How does a binder grip a surface where a few hydrophobic side chains lie among charged residues and exposed backbone? That is the problem at this site on a bacterial ribosomal-protein-alanine N-acetyltransferase, where helices give way to loops. Covering nonpolar surface generally pays, but polar groups that lose their water need new partners.

The target sequence is: MKIIRKNPENLAPPIGSYAHLSIIPRDAEILVLSGQVGNDLEGNFPTNIEAQLRNALDNVLRNLASEGVSVEGIVKINIWMTELIDRAAFVTIWNEFHGGNPPSTTLAYVTALVQPAVKVEVEAWAAR

The binder is a nanobody (VHH) that starts as: EVQLVESGGGLVQAGGSLRLSCVASGIDIANSIMAWYRQPPGNERDWVATILLRVIIYADSVKGRFTVSRDNAKNTLYLQMNSLEPEDTATYYCWDQDNEIWGQGTLVTVSS

A model of the two together, with the target as the first chain:
Amino acid sequence: MKIIRKNPENLAPPIGSYAHLSIIPRDAEILVLSGQVGNDLEGNFPTNIEAQLRNALDNVLRNLASEGVSVEGIVKINIWMTELIDRAAFVTIWNEFHGGNPPSTTLAYVTALVQPAVKVEVEAWAAR
Amino acid sequence: EVQLVESGGGLVQAGGSLRLSCVASGIDIANSIMAWYRQPPGNERDWVATILLRVIIYADSVKGRFTVSRDNAKNTLYLQMNSLEPEDTATYYCWDQDNEIWGQGTLVTVSS
């Protein structure tokens, strides 16, 4: 099973590391993850937003690993942040996560998440 | 061609430790979803642990005693087994999920 990621030629190239379009095969099983916040396994939130982003992405990976799905099975990622993040740090963390084949992605800065300590939330859809 | 070769099995006393290796060729394990399984004598293969990028998940029966690690430069997956019990006696296999490839296995025997 393979998700097809495309950058159609009738669009300008992506301005960052993402695919314009992802196609789920007709017979794929869809995995829908609740938004993952930046807590560690003990439920604590680091004060640093880069650490929260790493934790949130790791929590996505824990969900995927529990079902035997690799990052290549990701269809869509939404990243919600309440503070600006250092661009170089984001690029590093994000490239390590997708390994050079980025999924379709939305990144947005929002006023607030569920509580003040929560600075990052990552929502993922996958298929297998 | 993708190949996985396990090593490091042997006979060990209860309470002892072993470190298993799985050397991969034909794939880059850094971005692969990989797992350890074990097959006790006369039984089916049981899941032990899965690694995906930065995260590792473990079966309840080995949590706290077994540790998975990866050396990307050597393209090698490791299983550190501590506090071994006779019930850990099995042939241990590494598994590449994306290519659906098993290694040949390495036998671990834990004596009383």
């Amino acid at each position: 099973m393979k998700i097809i990621r495309k950058n159609p030629e009738n669009l300008a190239p992506p301005i960052g590391s993402y695919a314009h379009l992802s196609i789920i095969p007709r017979d794929a099983e869809i995995l829908v993850l609740s938004g993952q916040v930046g807590n560690d396994l003990e439920g604590n939130f680091p004060t640093n937003i880069e650490a929260q982003l790493r934790n949130a992405l790791d929590n996505v990976l824990r969900n995927l690993a529990s079902e035997g799905v690799s990052v290549e099975g990701i269809v869509k990622i939404n990243i919600w942040m309440t503070e600006l993040i250092d661009r170089a740090a984001f690029v590093t963390i994000w490239n390590e996560f997708h390994g050079g084949n980025p999924p379709s992605t939305t990144l947005a800065y929002v006023t607030a998440l569920v509580q003040p300590a929560v600075k990052v939330e990552v929502e993922a859809w996958a298929a297998r | 061609e993708v190949q996985l070769v396990e090593s490091g099995g042997g006979l060990v006393q209860a309470g002892g430790s072993l470190r298993l290796s799985c050397v991969a060729s034909g794939i880059d394990i850094a971005n692969s979803i990989m797992a350890w399984y074990r097959q006790p004598p006369g039984n089916e293969r049981d899941w032990v642990a899965t690694i995906l990028l930065r995260v590792i998940i473990y079966a309840d029966s080995v949590k706290g005693r077994f540790t998975v690690s990866r050396d990307n430069a050597k393209n090698t997956l490791y299983l550190q087994m501590n506090s071994l019990e006779p019930e850990d006696t099995a042939t241990y296999y590494c598994w590449d999920q994306d290519n659906e490839i098993w290694g040949q296995g390495t036998l671990v025997t834990v004596s009383s």

Numbering is sequential along each chain and follows no antibody scheme. Every structure and effect here is predicted, and none rests on a binding measurement. Each variant is made from the incumbent, the best design so far, and compared with it.

## Variant 1: L53Q+R54Y+D98Q

In the binder's CDR2 loop, L53 rests against target L61 and F97, while R54 forms a salt bridge with target D58, close to the target's own R54. In CDR3, D98 grazes target S70. Computed binding goes down sharply, and the starting design stays.

The variant cannot be placed reliably on the target. Losing both a hydrophobic contact and a salt bridge is a plausible cause, though the changes cannot be judged separately.

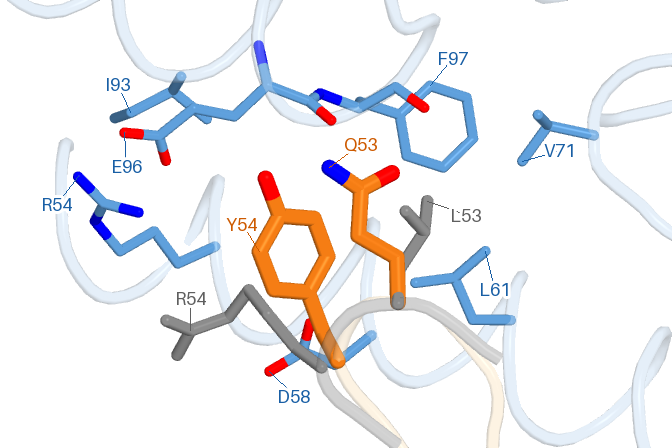
L53Q+R54Y is overlaid on the incumbent's pose near target R54, D58, L61 and F97, with old side chains gray, new ones orange and target residues blue. Each close-up shows one of several predicted models, with close polar atoms joined by dashes; the text follows the consensus of the predictions, so the two can differ.

## Variant 2: L53N

A small amide replaces the binder leucine that lies against target L61 and F97. Computed binding is essentially unchanged, and the leucine is retained.

N53 still touches target L61 and hydrogen-bonds to the backbone of E96 and F97. Elsewhere, binder Q97 gains a hydrogen bond to the backbone of target G68, and binder I33 loses contact with target V69. The polar gains may roughly repay the lost packing.

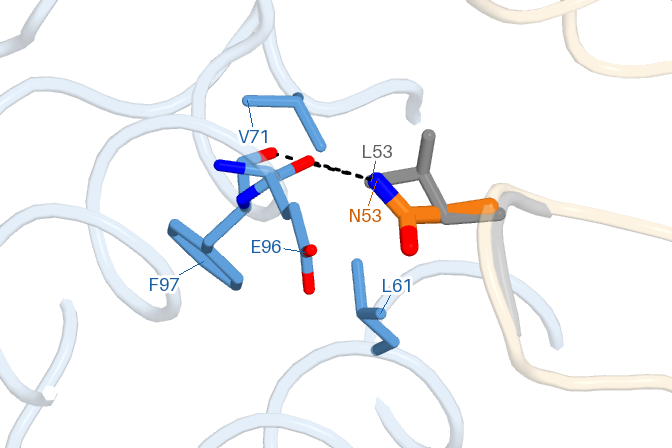
L53N is shown with target L61, V71, E96 and F97.

## Variant 3: I29L

Binder I29, in CDR1, has no lasting contact with the target. Its leucine variant performs about the same in silico and is not adopted.

L29 makes no lasting contact either, which probably explains why swapping these isomers matters so little.

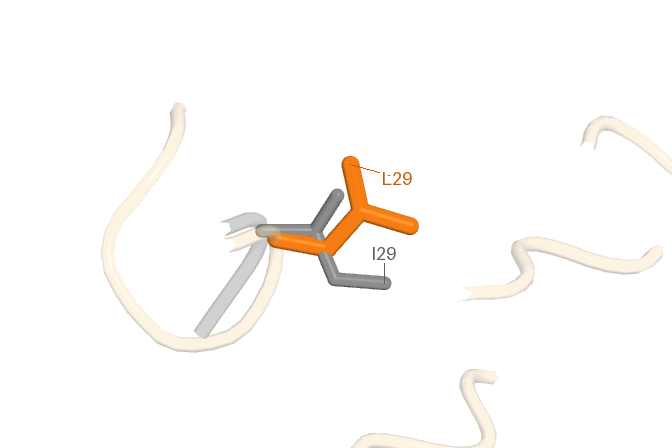
I29L is shown with no target residue near enough to draw.

## Variant 4: V55I

Binder V55, in CDR2, sits against D58, L61 and R62 on a target helix. Isoleucine adds one carbon. The result is a poorer predicted binder, so valine stays.

No dependable binding geometry emerges. The valine may already fill the space available against the helix.

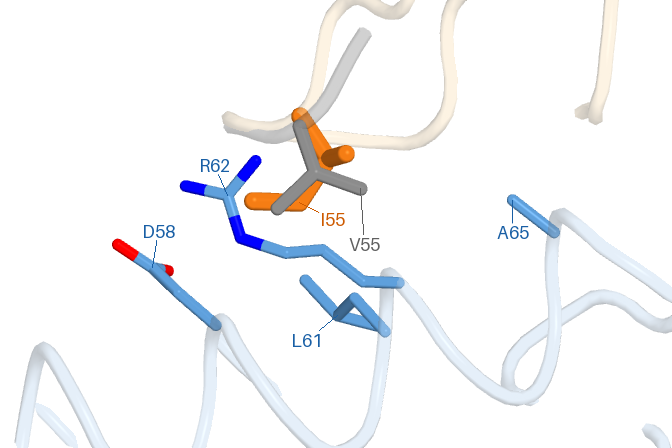
V55I is shown beside target D58, L61, R62 and A65.

## Variant 5: V55A+D98M

Now the valine facing target D58, L61 and R62 shrinks, and methionine replaces the aspartate that skims target S70. The pair is expected to reduce affinity greatly and is dropped.

The modelled complex is uncertain. Alanine may leave a gap where isoleucine crowds, suggesting a narrow size preference, but D98M could share the blame.

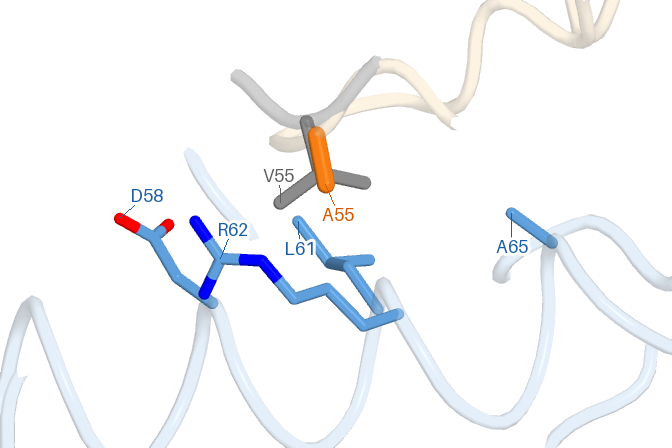
V55A is overlaid on the incumbent's pose beside target D58, L61, R62 and A65.

## Variant 6: I33T+L52K+I57L

Binder I33, in CDR1, lies along target loop residues G68, V69 and S70. In CDR2, L52 meets target L61, A65 and S70, and I57 meets A65 and S66. This combination underperforms in silico and is set aside.

Its position on the target is unresolved. Putting a charged lysine against a largely nonpolar patch could be costly, as could shrinking residue 33, but neither effect is isolated.

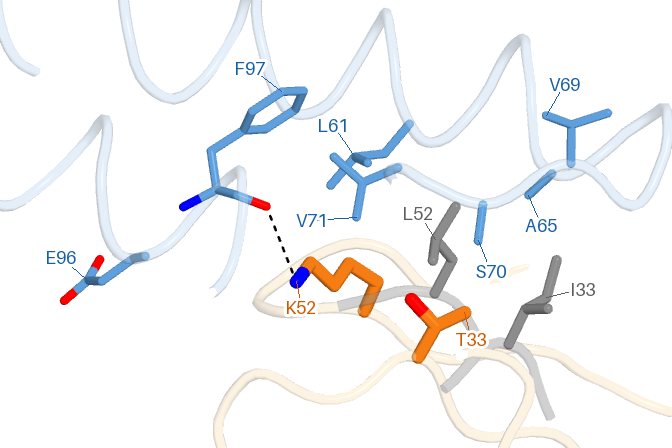
L52K+I33T is shown with target residues including L61, A65, V69 and S70.

## Variant 7: N31H+I57L+D98N

Binder N31, in CDR1, only brushes target G99, as D98 does target S70. Binder I57 leans on target A65 and S66. Computed binding goes up, and this variant becomes the incumbent.

H31 hydrogen-bonds to the backbone of target E96 and settles against G99, while N98 hydrogen-bonds to target S70. L57 has no persistent contact in this model, and binder R54 now lies against target R54. The new hydrogen bonds are a reasonable explanation, although the credit belongs to the set.

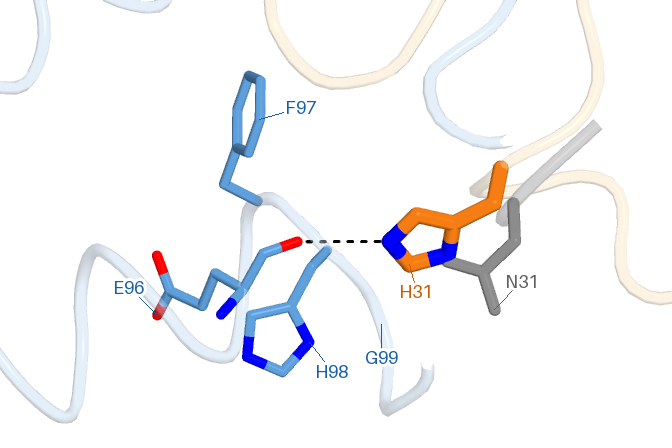
N31H is shown with target E96, F97, H98 and G99.

## Variant 8: I33L+L52A+N98F

In the new incumbent, I33 contacts target G68, V69 and S70, L52 covers target L61 and S70, and N98 hydrogen-bonds to that same serine. Together the changes give a poorer predicted binder, and none is kept.

L33 reaches target A65 as well as the loop, but A52 scarcely meets L61 and A65. F98 gives up the hydrogen bond and touches target K2. Binder L57 gains contact with target S66, and binder Q97 hydrogen-bonds to S70. The losses at 52 and 98 may outweigh these additions.

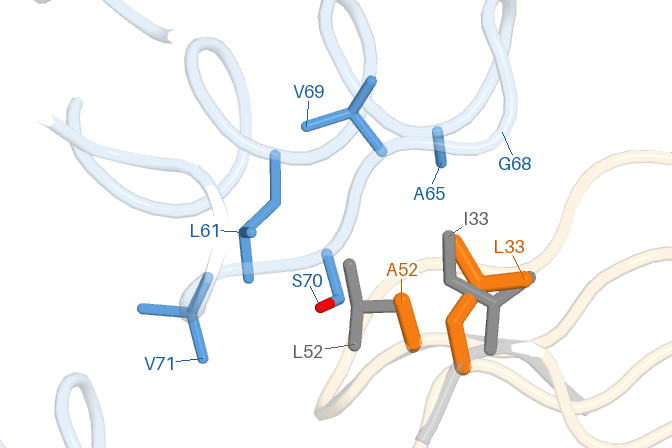
I33L+L52A is shown with target L61, A65 and G68 through V71.

## Variant 9: I29L+H31R

Both changes fall in CDR1, where I29 has no regular target partner and H31 engages target G99 and the backbone of E96. The variant outperforms the incumbent in silico and replaces it.

R31 keeps those contacts and extends its hydrogen bonding to the backbone of target F97 and H98. Binder L52 regains target A65, and the two R54 residues no longer pack together. Arginine's long, donor-rich side chain suits the carbonyls typically exposed at a helix end. It is the likelier contributor, since L29 still lacks a stable contact and was neutral alone.

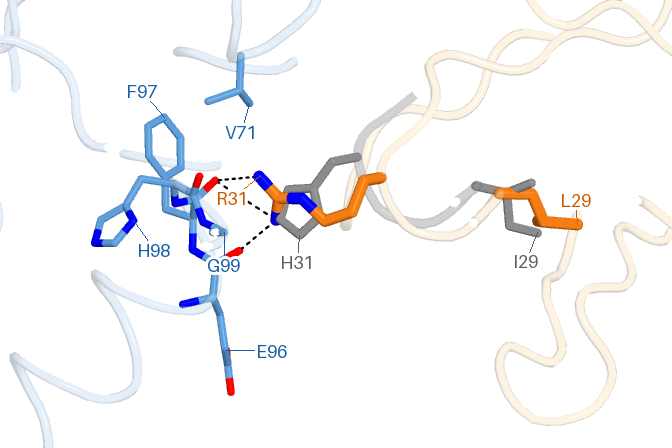
H31R+I29L is shown with target V71 and E96 through G99.

## Variant 10: L53K

Lysine takes the place of binder L53, which contacts target L61 and F97. Computed binding goes down steeply, and the change is discarded.

There is no trustworthy complex to inspect. Because asparagine was tolerated here, polarity alone is an unlikely cause. Lysine's length, or the cost of burying its charge, fits better.

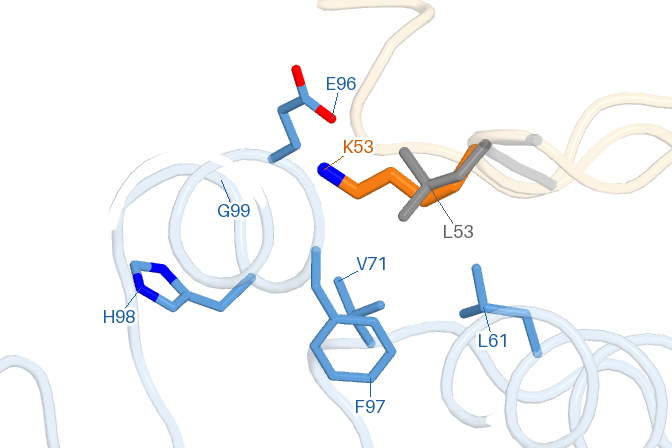
L53K is shown with target L61, V71 and E96 through G99.

## Variant 11: T50L+R54Y

Binder T50, in CDR2, makes glancing contact with target A65, and binder R54 pairs with target D58. This variant is a much poorer predicted binder, so the incumbent stands.

Its docking is uncertain. Tyrosine cannot preserve the salt bridge, and leucine may crowd position 50. Either could account for the drop.

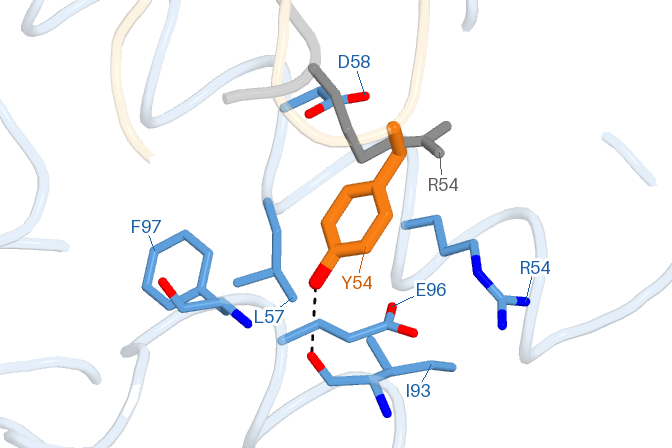
R54Y is shown with target residues including R54, D58, E96 and F97.

## Variant 12: T50I

Here only the binder threonine near target A65 changes, to a larger residue that is also beta-branched. It underperforms badly in silico, and threonine remains.

No reliable arrangement is found, and the faint original contact does not explain so large a loss. Threonine's size or hydroxyl might support the shape of the binder itself.

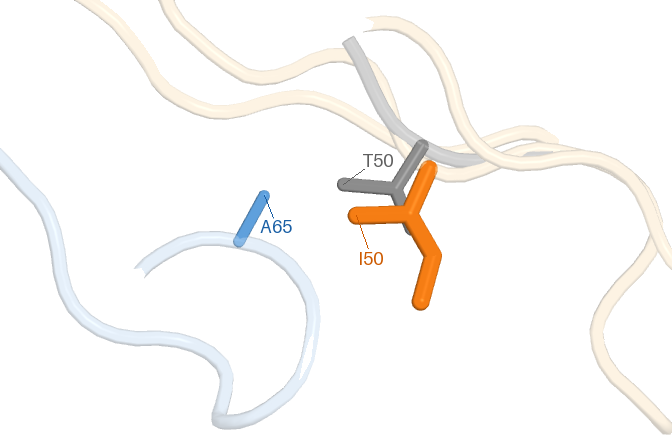
T50I is overlaid on the incumbent's pose next to target A65.

## Variant 13: L52I+L57R

Binder L52 lies against target L61, A65 and S70, and in this incumbent L57 touches target A65 and S66. These changes are expected to reduce affinity severely and are not carried forward.

The new contacts cannot be read with confidence. Branching nearer the backbone may spoil the fit at 52, or arginine may sit poorly over the small, uncharged residues opposite 57.

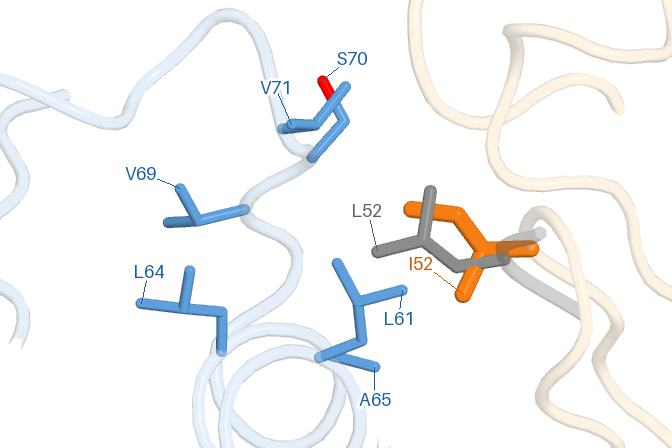
L52I is shown with target residues including L61, L64, A65 and S70.

## Variant 14: R54K+L57F+Q97N

Binder R54 forms the salt bridge to target D58, L57 covers target A65 and S66, and Q97 in CDR3 rests on target G68. Computed binding goes down a long way, leaving the incumbent in place.

The variant finds no well-defined placement. Lysine keeps the charge but lacks arginine's reach and flat hydrogen-bonding group. That may matter, although the bulkier F57 or shorter N97 could also be responsible.

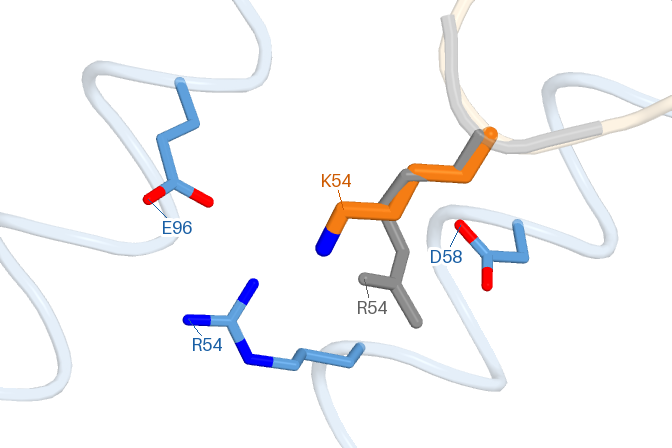
R54K is overlaid on the incumbent's pose near target R54, D58 and E96.

## Variant 15: I33Q+R54T

Binder I33 now rests only on target G68, while binder R54 still pairs with target D58. Making both polar and neutral yields a far poorer predicted binder, which is dropped.

Its binding mode is unclear. Loss of the salt bridge again fits the outcome, but position 54 is not tested alone.

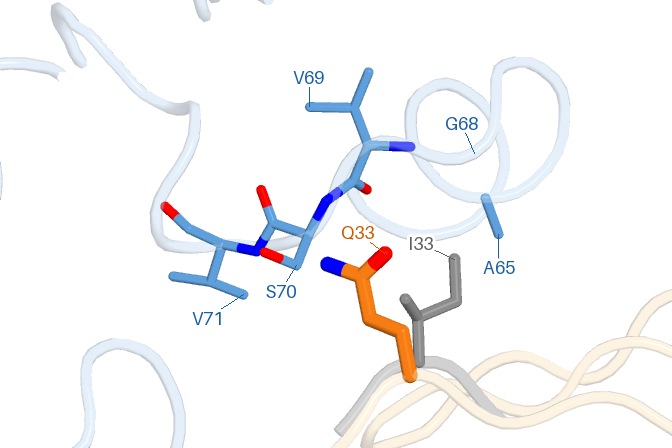
I33Q is overlaid on the incumbent's pose by target A65, G68, V69 and S70.

## Variant 16: I33L

The binder isoleucine touching target G68 becomes leucine, moving its branch one carbon outward. This change is expected to enhance affinity greatly, and the variant becomes the incumbent.

L33 spreads across target A65, G68, V69 and S70. With size and hydrophobicity nearly constant, a closer match in shape is the likely reason. Variant 8 carries the same change, and its companions there may mask the benefit. A combination that loses ground can still contain a useful change.

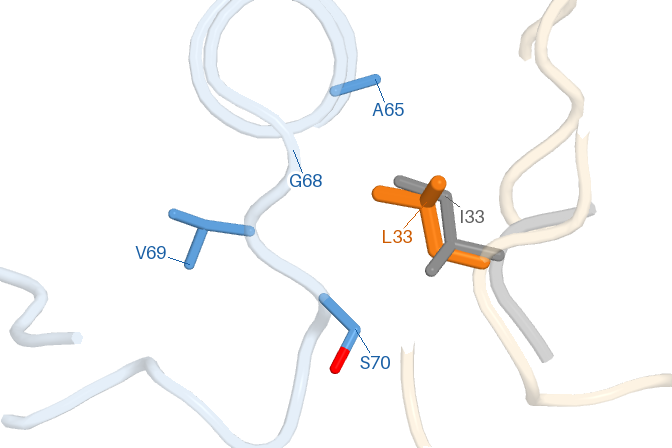
I33L is shown with target A65, G68, V69 and S70.

## Variant 17: R31Q+R54K+N98Q

Binder R31 hydrogen-bonds to the backbone of target E96, F97 and H98, and binder R54 pairs with target D58. Binder N98 now hydrogen-bonds to target S70 and E72. The variant underperforms by a wide margin in silico and is not kept.

The complex is too uncertain to assign contacts. All the replacements can donate hydrogen bonds, so reach, geometry or the charge lost at 31 may be what counts.

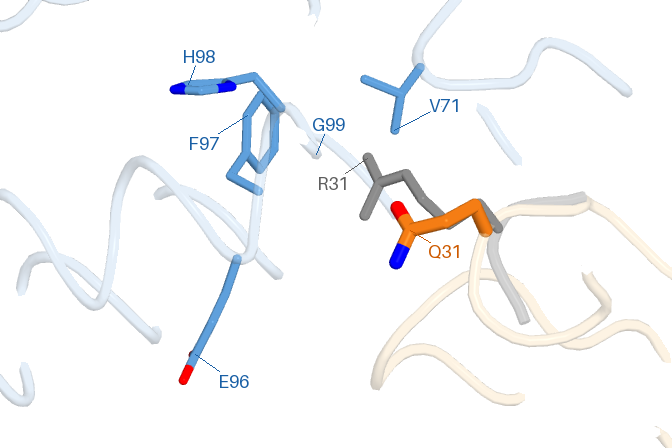
R31Q is overlaid on the incumbent's pose near target V71 and E96 through G99.

## What this target wants

The best design is variant 16, a far better predicted binder than the start, with a confidently modelled interface. It carries I29L+N31R+I33L+I57L+D98N.

Its sequence is: EVQLVESGGGLVQAGGSLRLSCVASGIDLARSLMAWYRQPPGNERDWVATILLRVILYADSVKGRFTVSRDNAKNTLYLQMNSLEPEDTATYYCWDQNNEIWGQGTLVTVSS

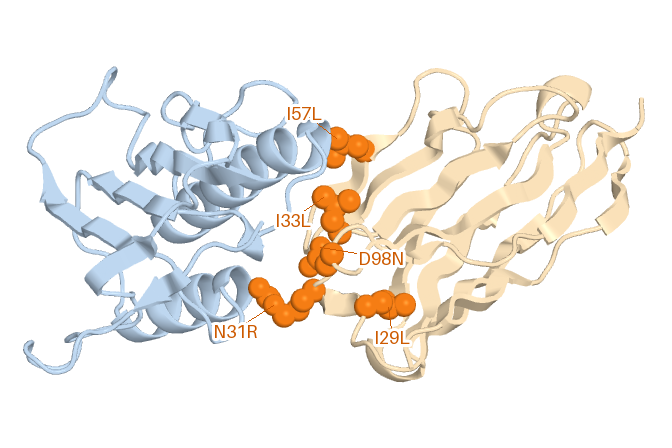
The whole final complex is shown with the target pale blue, the binder pale orange and side chains that differ from the start as orange spheres.

The predictions favor a closely fitted aliphatic center. Binder L33 covers target A65 and the G68 to S70 loop, and is the clearest gain from a single change. Binder L52, L53 and V55 gather around target L61, with L53 also reaching V71 and F97, while binder L57 lies over target A65 and S66.

Around that center, they favor polar groups of suitable reach: arginine at 31 for the target backbone from E96 to H98, arginine at 54 for target D58, and asparagine at 98 for target S70 and E72. These preferences rest on combined changes and are less certain individually.

The changes most clearly disfavored are lysine at 53, where asparagine is tolerated, and isoleucine at 50 or 55. Every variant that replaces binder L52 or R54 also lowers computed binding, though always alongside other changes. At this site, the predictions depend on the shape of a side chain as well as its chemical class.